User: A glycine, bare of any side chain, sits beside a run of acidic residues on a helix of my target, the PDZ domain of the probable periplasmic serine endoprotease DegP-like from Rickettsia conorii. I have a 94-residue minibinder for that site.

Target: LKKDGKVSRGRLGVTIQDLTEDISEGLGLKNTRGVLVAKVQEDGPGDKAGIKTGDIIIEFADIPVKNTKKLRVIIADAPIDQEVKVKILRDK

Starting binder: EEEEEVERKPERIARETLAFFRAAKREGRLPEPSEFDELYERFNMPPNSPYGIAYASFLGTMRKAVRAGDEAKLREAAEKFRRDYRAAAEEERQ

In silico complex, binder last:
Amino acid sequence: LKKDGKVSRGRLGVTIQDLTEDISEGLGLKNTRGVLVAKVQEDGPGDKAGIKTGDIIIEFADIPVKNTKKLRVIIADAPIDQEVKVKILRDK
Amino acid sequence: EEEEEVERKPERIARETLAFFRAAKREGRLPEPSEFDELYERFNMPPNSPYGIAYASFLGTMRKAVRAGDEAKLREAAEKFRRDYRAAAEEERQ
Repeated sequence: LKKDGKVSRGRLGVTIQDLTEDISEGLGLKNTRGVLVAKVQEDGPGDKAGIKTGDIIIEFADIPVKNTKKLRVIIADAPIDQEVKVKILRDK
Repeated sequence: EEEEEVERKPERIARETLAFFRAAKREGRLPEPSEFDELYERFNMPPNSPYGIAYASFLGTMRKAVRAGDEAKLREAAEKFRRDYRAAAEEERQ
């Protein structure tokens, strides 16, 4: 299941981690591309955008996200004061 | 007691999960990820929680270890899961 959300540039208010092969296999995913949301700050930007623990961020600002390093770069380069789209995988 | 449950629950989960994989191995089959939904439900370890994330890593490691015939890795995976479970429980207290 894919969903789109929008957040402002800057911090997402989420704790992220890379997908490992073990986690990806345990979740039934075909690869390790994406960033796992480990925790969502209550009432933070990610929470308000509908991001939940266990989501896998696969695209941010229309740019594919393969790991946490790439995501941090994308966030740092995002336009100030603009909402951006976030695509996620959720629920199998 | 809450501290006692944090120690006993992951041990029980790890033991029962090992039994599940070993039973499948005795039948000559490798559990597929599609079979994991029952395990997530059985132990109340939904993937959308810190506990569920720890369990997903455990299941993936277990499957790889069974495929490789690596008994030492099965034990290591169970030990790591217990540590990850305790870490998730500690963060929940904060």

How do they meet?

Advisor: That glycine is the target's G26, and binder residues F36, Y40 and A56 gather around it. The binder's third helix also faces the acidic E21, D22 and E25 and reaches L36 on a target strand. These structures and all effects on binding are a prediction model's presumably reasonable guesses, not measurements. Each mutant is compared with the incumbent, the best design so far.

User: Does the A56I mutant retain, exceed or fall short of the starting design's binding?

Advisor: It is predicted to fall short. A56, on the third helix, lies against target G26 and L27, and with isoleucine the binder has no reliable placement. The branched side chain probably needs more room than there is.

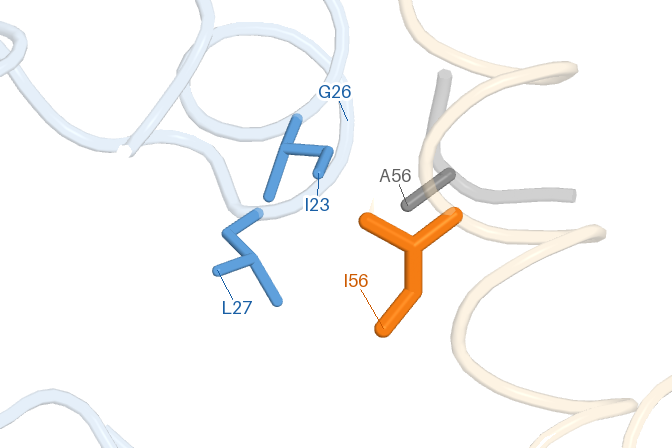
A56I beside target I23, G26 and L27, with the old side chain gray, the new one orange and target residues blue. Each close-up shows one of several predicted models, with close polar atoms joined by dashes; the discussion ignores those that don't recur across predictions.

User: Any binding penalty from F36S?

Advisor: Yes, a predicted penalty. F36, on the second helix, covers target G26, and the serine mutant settles into no dependable pose. Glycine leaves backbone exposed for a ring to lie on, and serine is presumably too small to cover it.

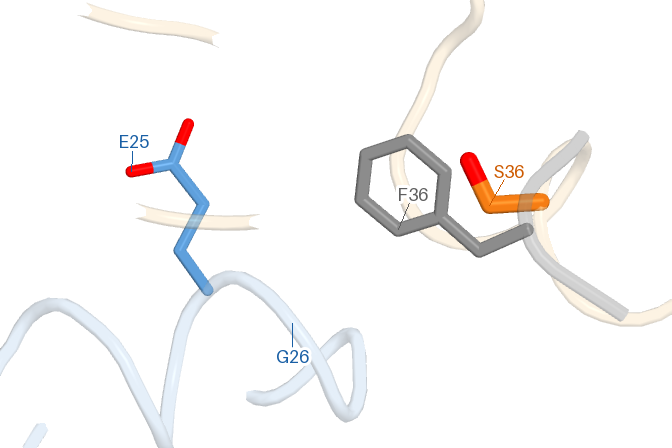
F36S with target E25 and G26.

User: Should T61A bind worse than the incumbent?

Advisor: No, it is expected to bind better, and it becomes the incumbent. The third-helix threonine hydrogen-bonds to target D22, whereas alanine only grazes it. A small side chain may let the helix seat more comfortably, outweighing the lost bond.

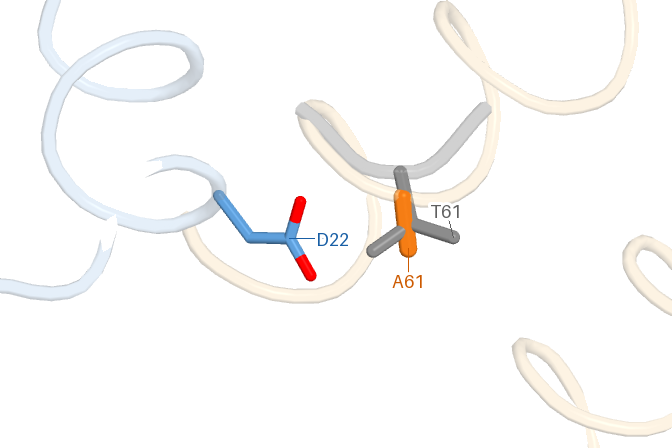
T61A with target D22.

User: What happens to binding with P10V?

Advisor: Predicted binding stays put, so the incumbent stands. Neither residue at this first-helix position keeps contact with the target. Elsewhere, binder P47 meets target L27 and binder R67 pairs with target E25, to no evident benefit.

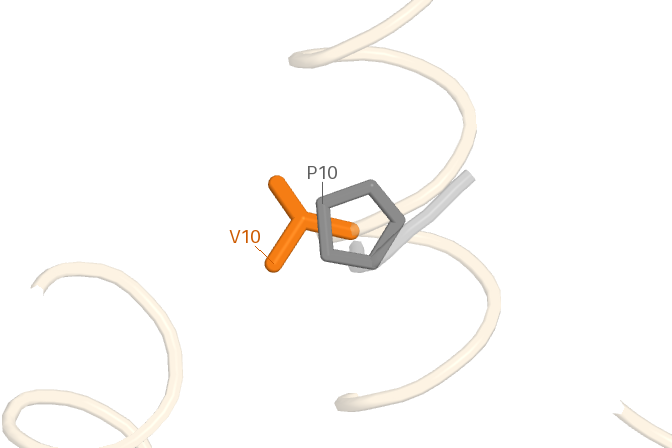
P10V, with no target residue near enough to draw.

User: Is P50Q a favourable swap?

Advisor: Yes, it is modelled as favourable and joins T61A in the incumbent. Proline, early in the third helix, brushes target A38 and T53, and glutamine brushes K39 as well. Glutamine can donate hydrogen bonds, which proline cannot, but such light contacts leave the gain largely unexplained.

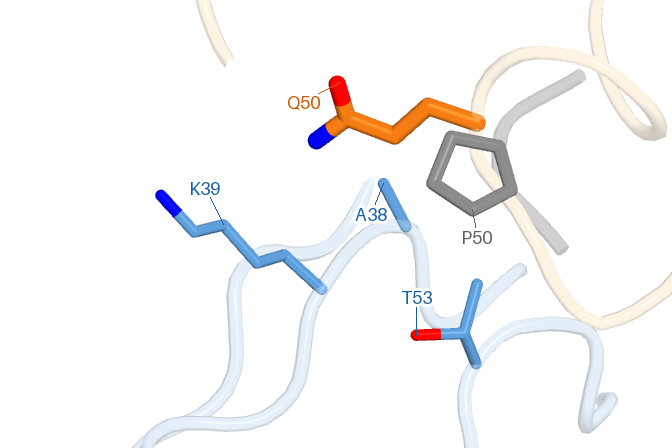
P50Q with target A38, K39 and T53.

User: How does P47D affect the thermodynamic favourability of binding?

Advisor: It is essentially unaffected in the prediction, and proline stays. This loop residue rests on target L27, while aspartate gives that up and comes near the like-charged target D91. Both changes look unhelpful, so the contacts don't explain the tolerance.

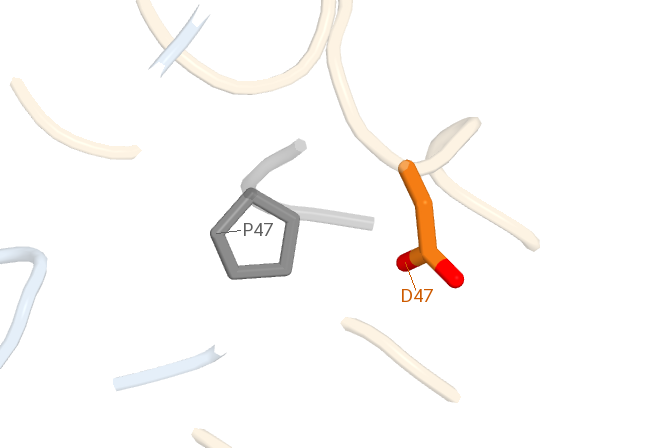
P47D, with the old binder laid onto the new pose and no target residue near enough to draw.

User: Does I53R match, exceed or fall short of the incumbent?

Advisor: It falls far short in predicted binding. Binder I53, on the third helix, sits against target L36. Arginine keeps that contact, adds target G54 and hydrogen-bonds to the backbone of target A38. Placing a charge on this nonpolar patch probably costs more than the additions repay.

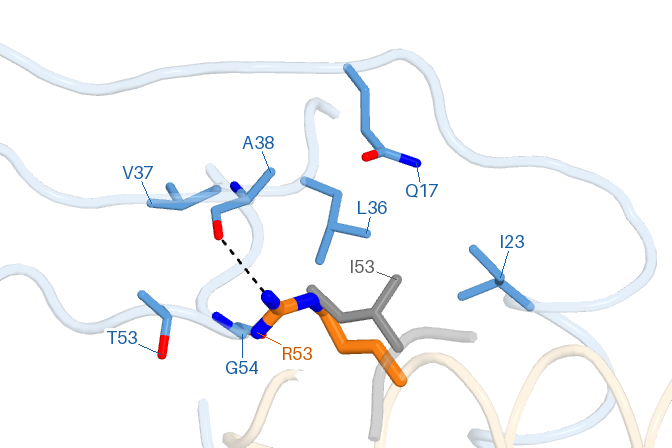
I53R with nearby target residues, including L36, A38 and G54.

User: Is there a penalty for F36H?

Advisor: None is predicted, and no bonus either, so F36 remains. Histidine still covers target G26 and adds a hydrogen bond to its backbone. Binder P33 and N48 gain contacts while Y40, A56 and S57 lose some. Set beside serine, this suggests that a ring is what matters here.

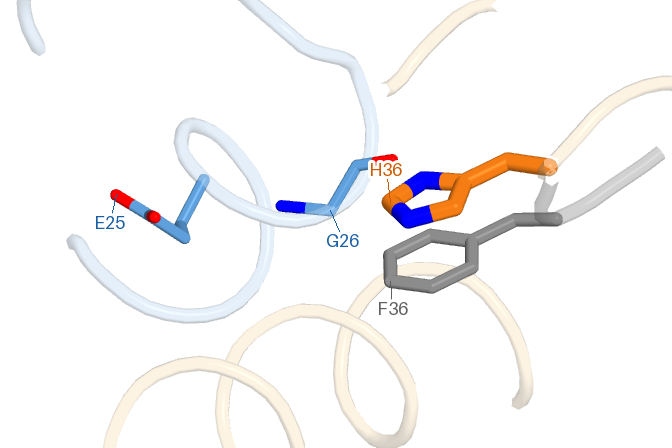
F36H with target E25 and G26.

User: Should the G60A mutant bind worse?

Advisor: Yes, far worse, by prediction. Binder G60, on the third helix, skims target D22, E25 and G26. Alanine presses on D22 and E25, and binder S57 loses target I23, although binder D37 gains a salt bridge to target K92. Even a methyl group may wedge the helices apart.

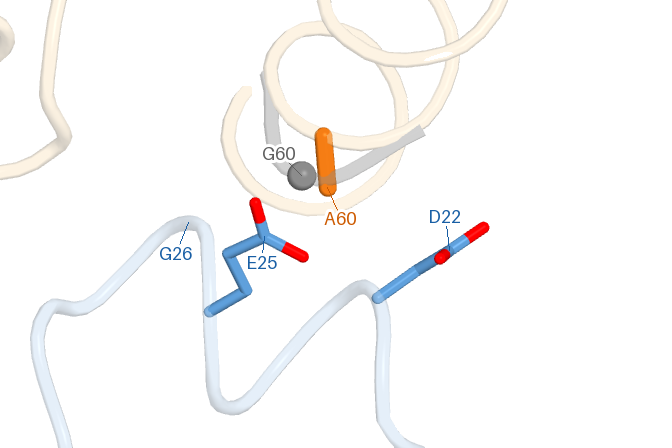
G60A with target D22, E25 and G26.

User: And what happens with G60L?

Advisor: Computed binding decreases sharply. Where glycine fits close to the target helix, leucine leaves no trustworthy bound arrangement. Together with alanine, that points to a position with no space for a side chain.

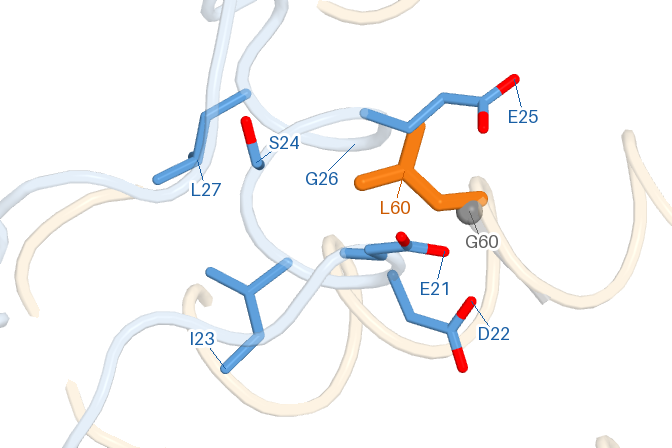
G60L laid onto the earlier design's pose, with target residues E21 through L27.

User: Is I53T favourable for binding?

Advisor: No, it is predicted to be strongly unfavourable. Threonine touches target L36 just as isoleucine does, so the contacts alone give no reason. It is similarly branched but smaller and polar, and its hydroxyl may be poorly satisfied against a leucine.

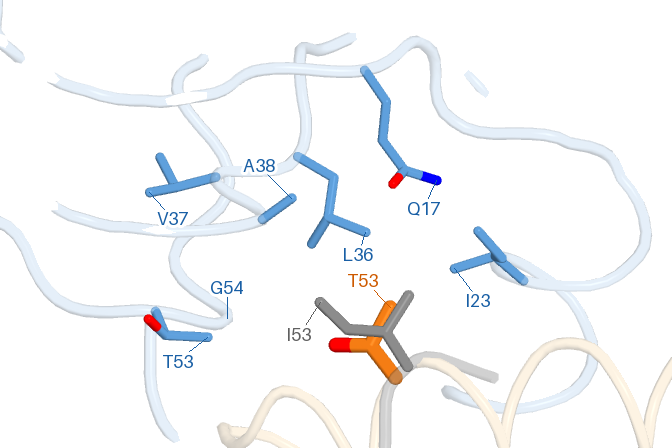
I53T with nearby target residues, including I23, L36 and G54.

User: What does K64R do to the favourability of binding?

Advisor: It goes up in the model, and K64R is carried forward with T61A and P50Q. The third-helix lysine forms salt bridges with target E21 and D22. Arginine keeps the D22 bridge and lies against E21 and E25, so its broad, flat charged group may suit this acidic cluster better.

The rest of the interface shifts too, which may contribute. Binder P33, N48 and I53 pick up target G28, K52 and G54 respectively, while binder Y40 and A56 let go of G26, and S57 eases off target I23.

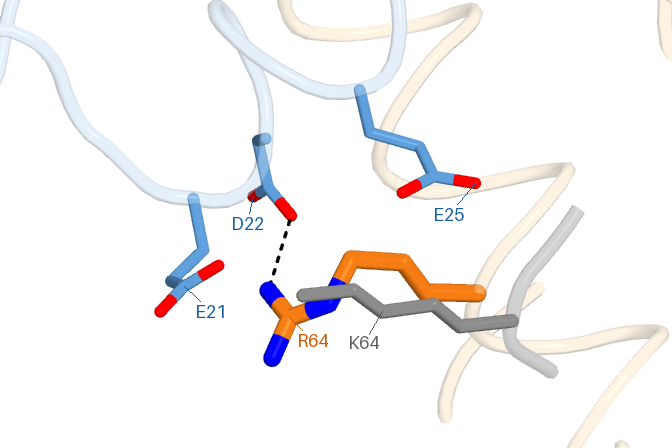
K64R with target E21, D22 and E25.

User: Does S57A retain, exceed or fall short of this incumbent's binding?

Advisor: It is predicted to retain it, and S57 stays. Serine and alanine both make only glancing contact with target D22 and I23 from the third helix, so the hydroxyl seems to add little.

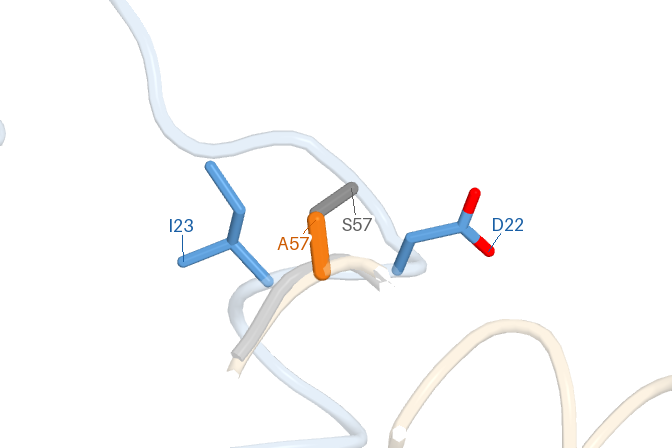
S57A with target D22 and I23.

User: Any cost to binding from R64N?

Advisor: Yes, a cost is expected. Asparagine hydrogen-bonds to target D22 in place of the salt bridge and no longer lies along E21 and E25. Binder Y40 regains its bond to target G26, and binder N48 loses target K52. Both charge and reach probably count at position 64.

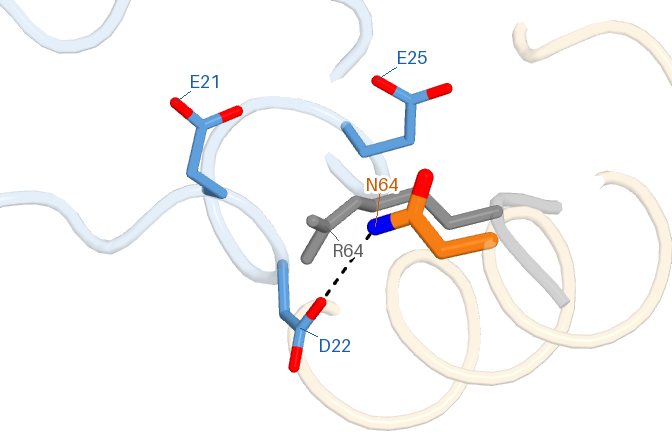
R64N with target E21, D22 and E25.

User: Should I53L bind worse than the incumbent?

Advisor: Yes, it is modelled as worse. Leucine holds target L36 but loses G54, and again binder Y40 regains its bond as N48 leaves target K52. The two side chains are equal in size and both nonpolar, so shape is the likely difference.

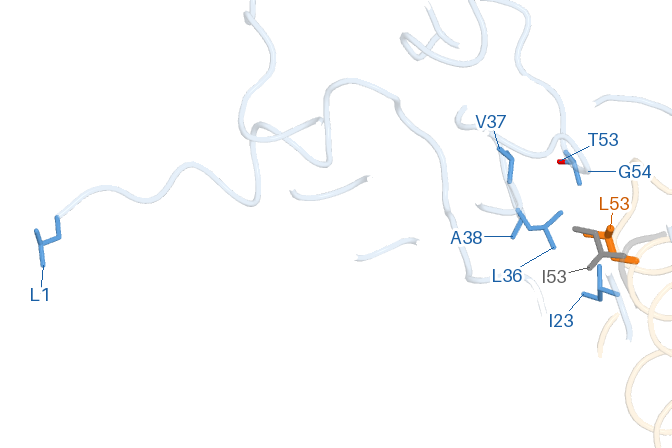
I53L with nearby target residues, including L36 and G54.

User: Suppose N48F goes in. What happens to binding?

Advisor: It drops steeply in the prediction. The loop asparagine rests against target K52, whereas phenylalanine contacts target G54 instead. The bulky ring may force the loop to sit differently, though a lone mutant cannot separate size from polarity.

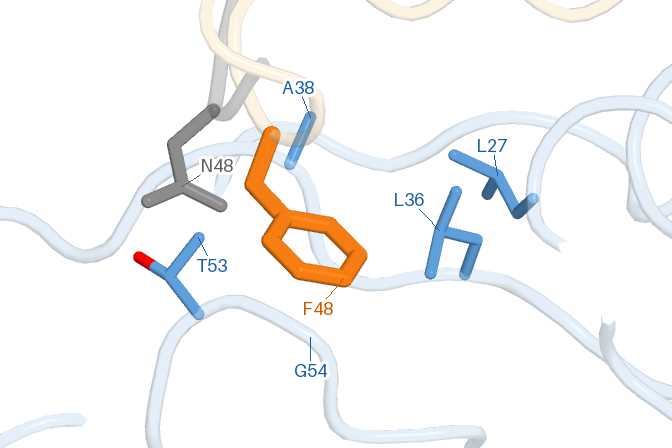
N48F, with the old binder laid onto the new pose, near target residues including L36, T53 and G54.

User: Would R67I count as a favourable swap?

Advisor: No, it is computed to be very unfavourable. R67, on the third helix, forms a salt bridge with target E25, and isoleucine makes no lasting contact. Binder Y40, A56 and S57 recover their earlier contacts while N48 and I53 lose their newer ones. The missing charge pair is the likeliest cause.

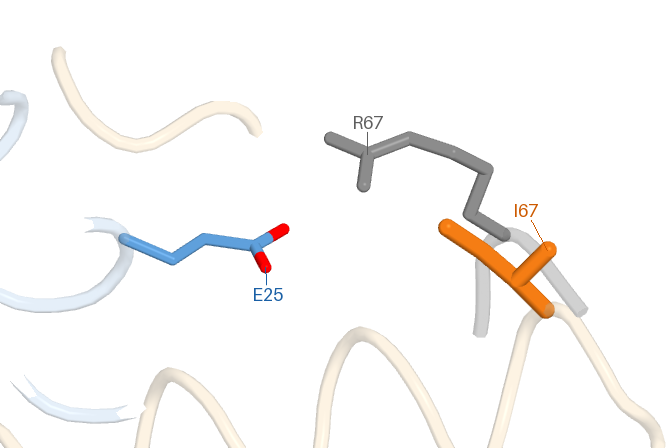
R67I with target E25.

User: How is the favourability of binding affected by A61K?

Advisor: It is predicted to go down a long way. In the incumbent, A61 nestles against target D22. Lysine keeps that contact and adds a salt bridge, but binder R64 comes off target E25, N48 off K52 and I53 off G54, even as Y40 and A56 return to G26. As with threonine, a polar bond here seems not to pay for the extra bulk.

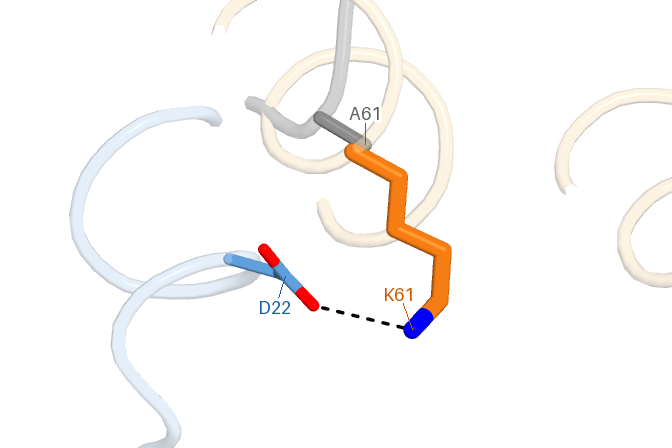
A61K with target D22.

User: Does the I53W mutant keep, beat or fall below the incumbent's binding?

Advisor: It keeps about the same predicted binding, so isoleucine stays. Tryptophan holds target L36 and trades G54 for target A38 and T53. Binder Q50 moves its hydrogen bond from the backbone of target A38 to Q17, and binder N48 loses target K52. There is apparently room for a large, mostly nonpolar ring, whose wider coverage may offset the losses.

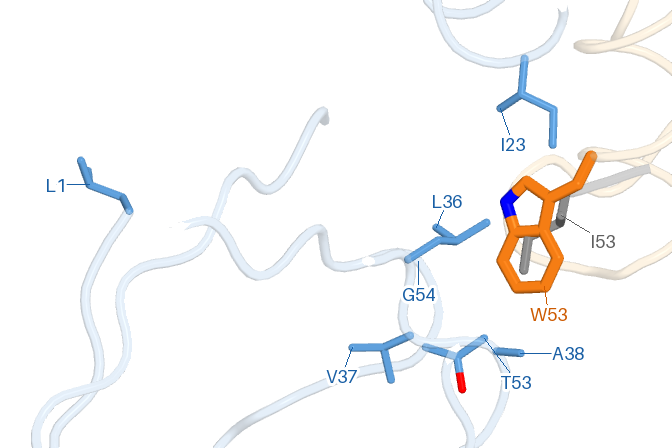
I53W with nearby target residues, including L36, A38 and T53.

User: Which design comes out best overall?

Advisor: The one carrying P50Q, T61A and K64R, which is predicted to bind far better than the start, with a confidently modelled interface.

Final binder: EEEEEVERKPERIARETLAFFRAAKREGRLPEPSEFDELYERFNMPPNSQYGIAYASFLGAMRRAVRAGDEAKLREAAEKFRRDYRAAAEEERQ

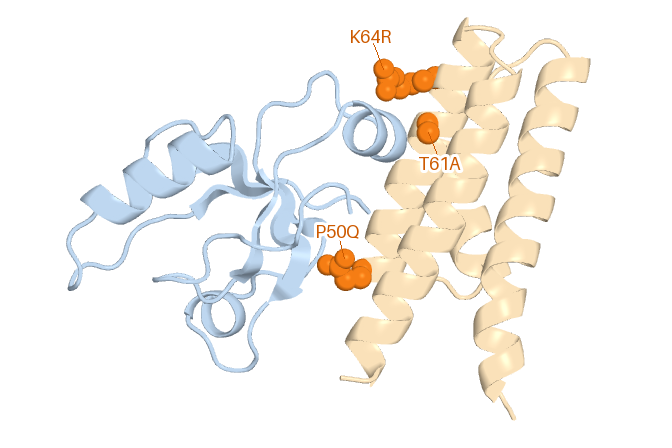
The final complex, with the target pale blue, the binder pale orange and the side chains changed by P50Q, T61A and K64R as orange spheres.

User: So what does this target want from a binder?

Advisor: The predictions favour a helix that lies close to the target's acidic helix, with glycine at binder position 60 and alanine at 56 and 61. Long, positive side chains then reach the acids: R64 pairs with target D22, and R63 and R67 with E25.

Around that core, they favour a ring at binder position 36 over target G26, and isoleucine or tryptophan at 53 against target L36. Binder Q50 hydrogen-bonds to the backbone of target A38, N48 rests on target K52, and E91 pairs with target K39.

They disfavour added bulk at binder positions 56, 60 and 61, serine at 36, phenylalanine at 48, and loss of the arginine at 64 or 67. At 53, arginine, threonine and even leucine fare worse. A new hydrogen bond or salt bridge appears to be worth little unless the side chain making it also fits.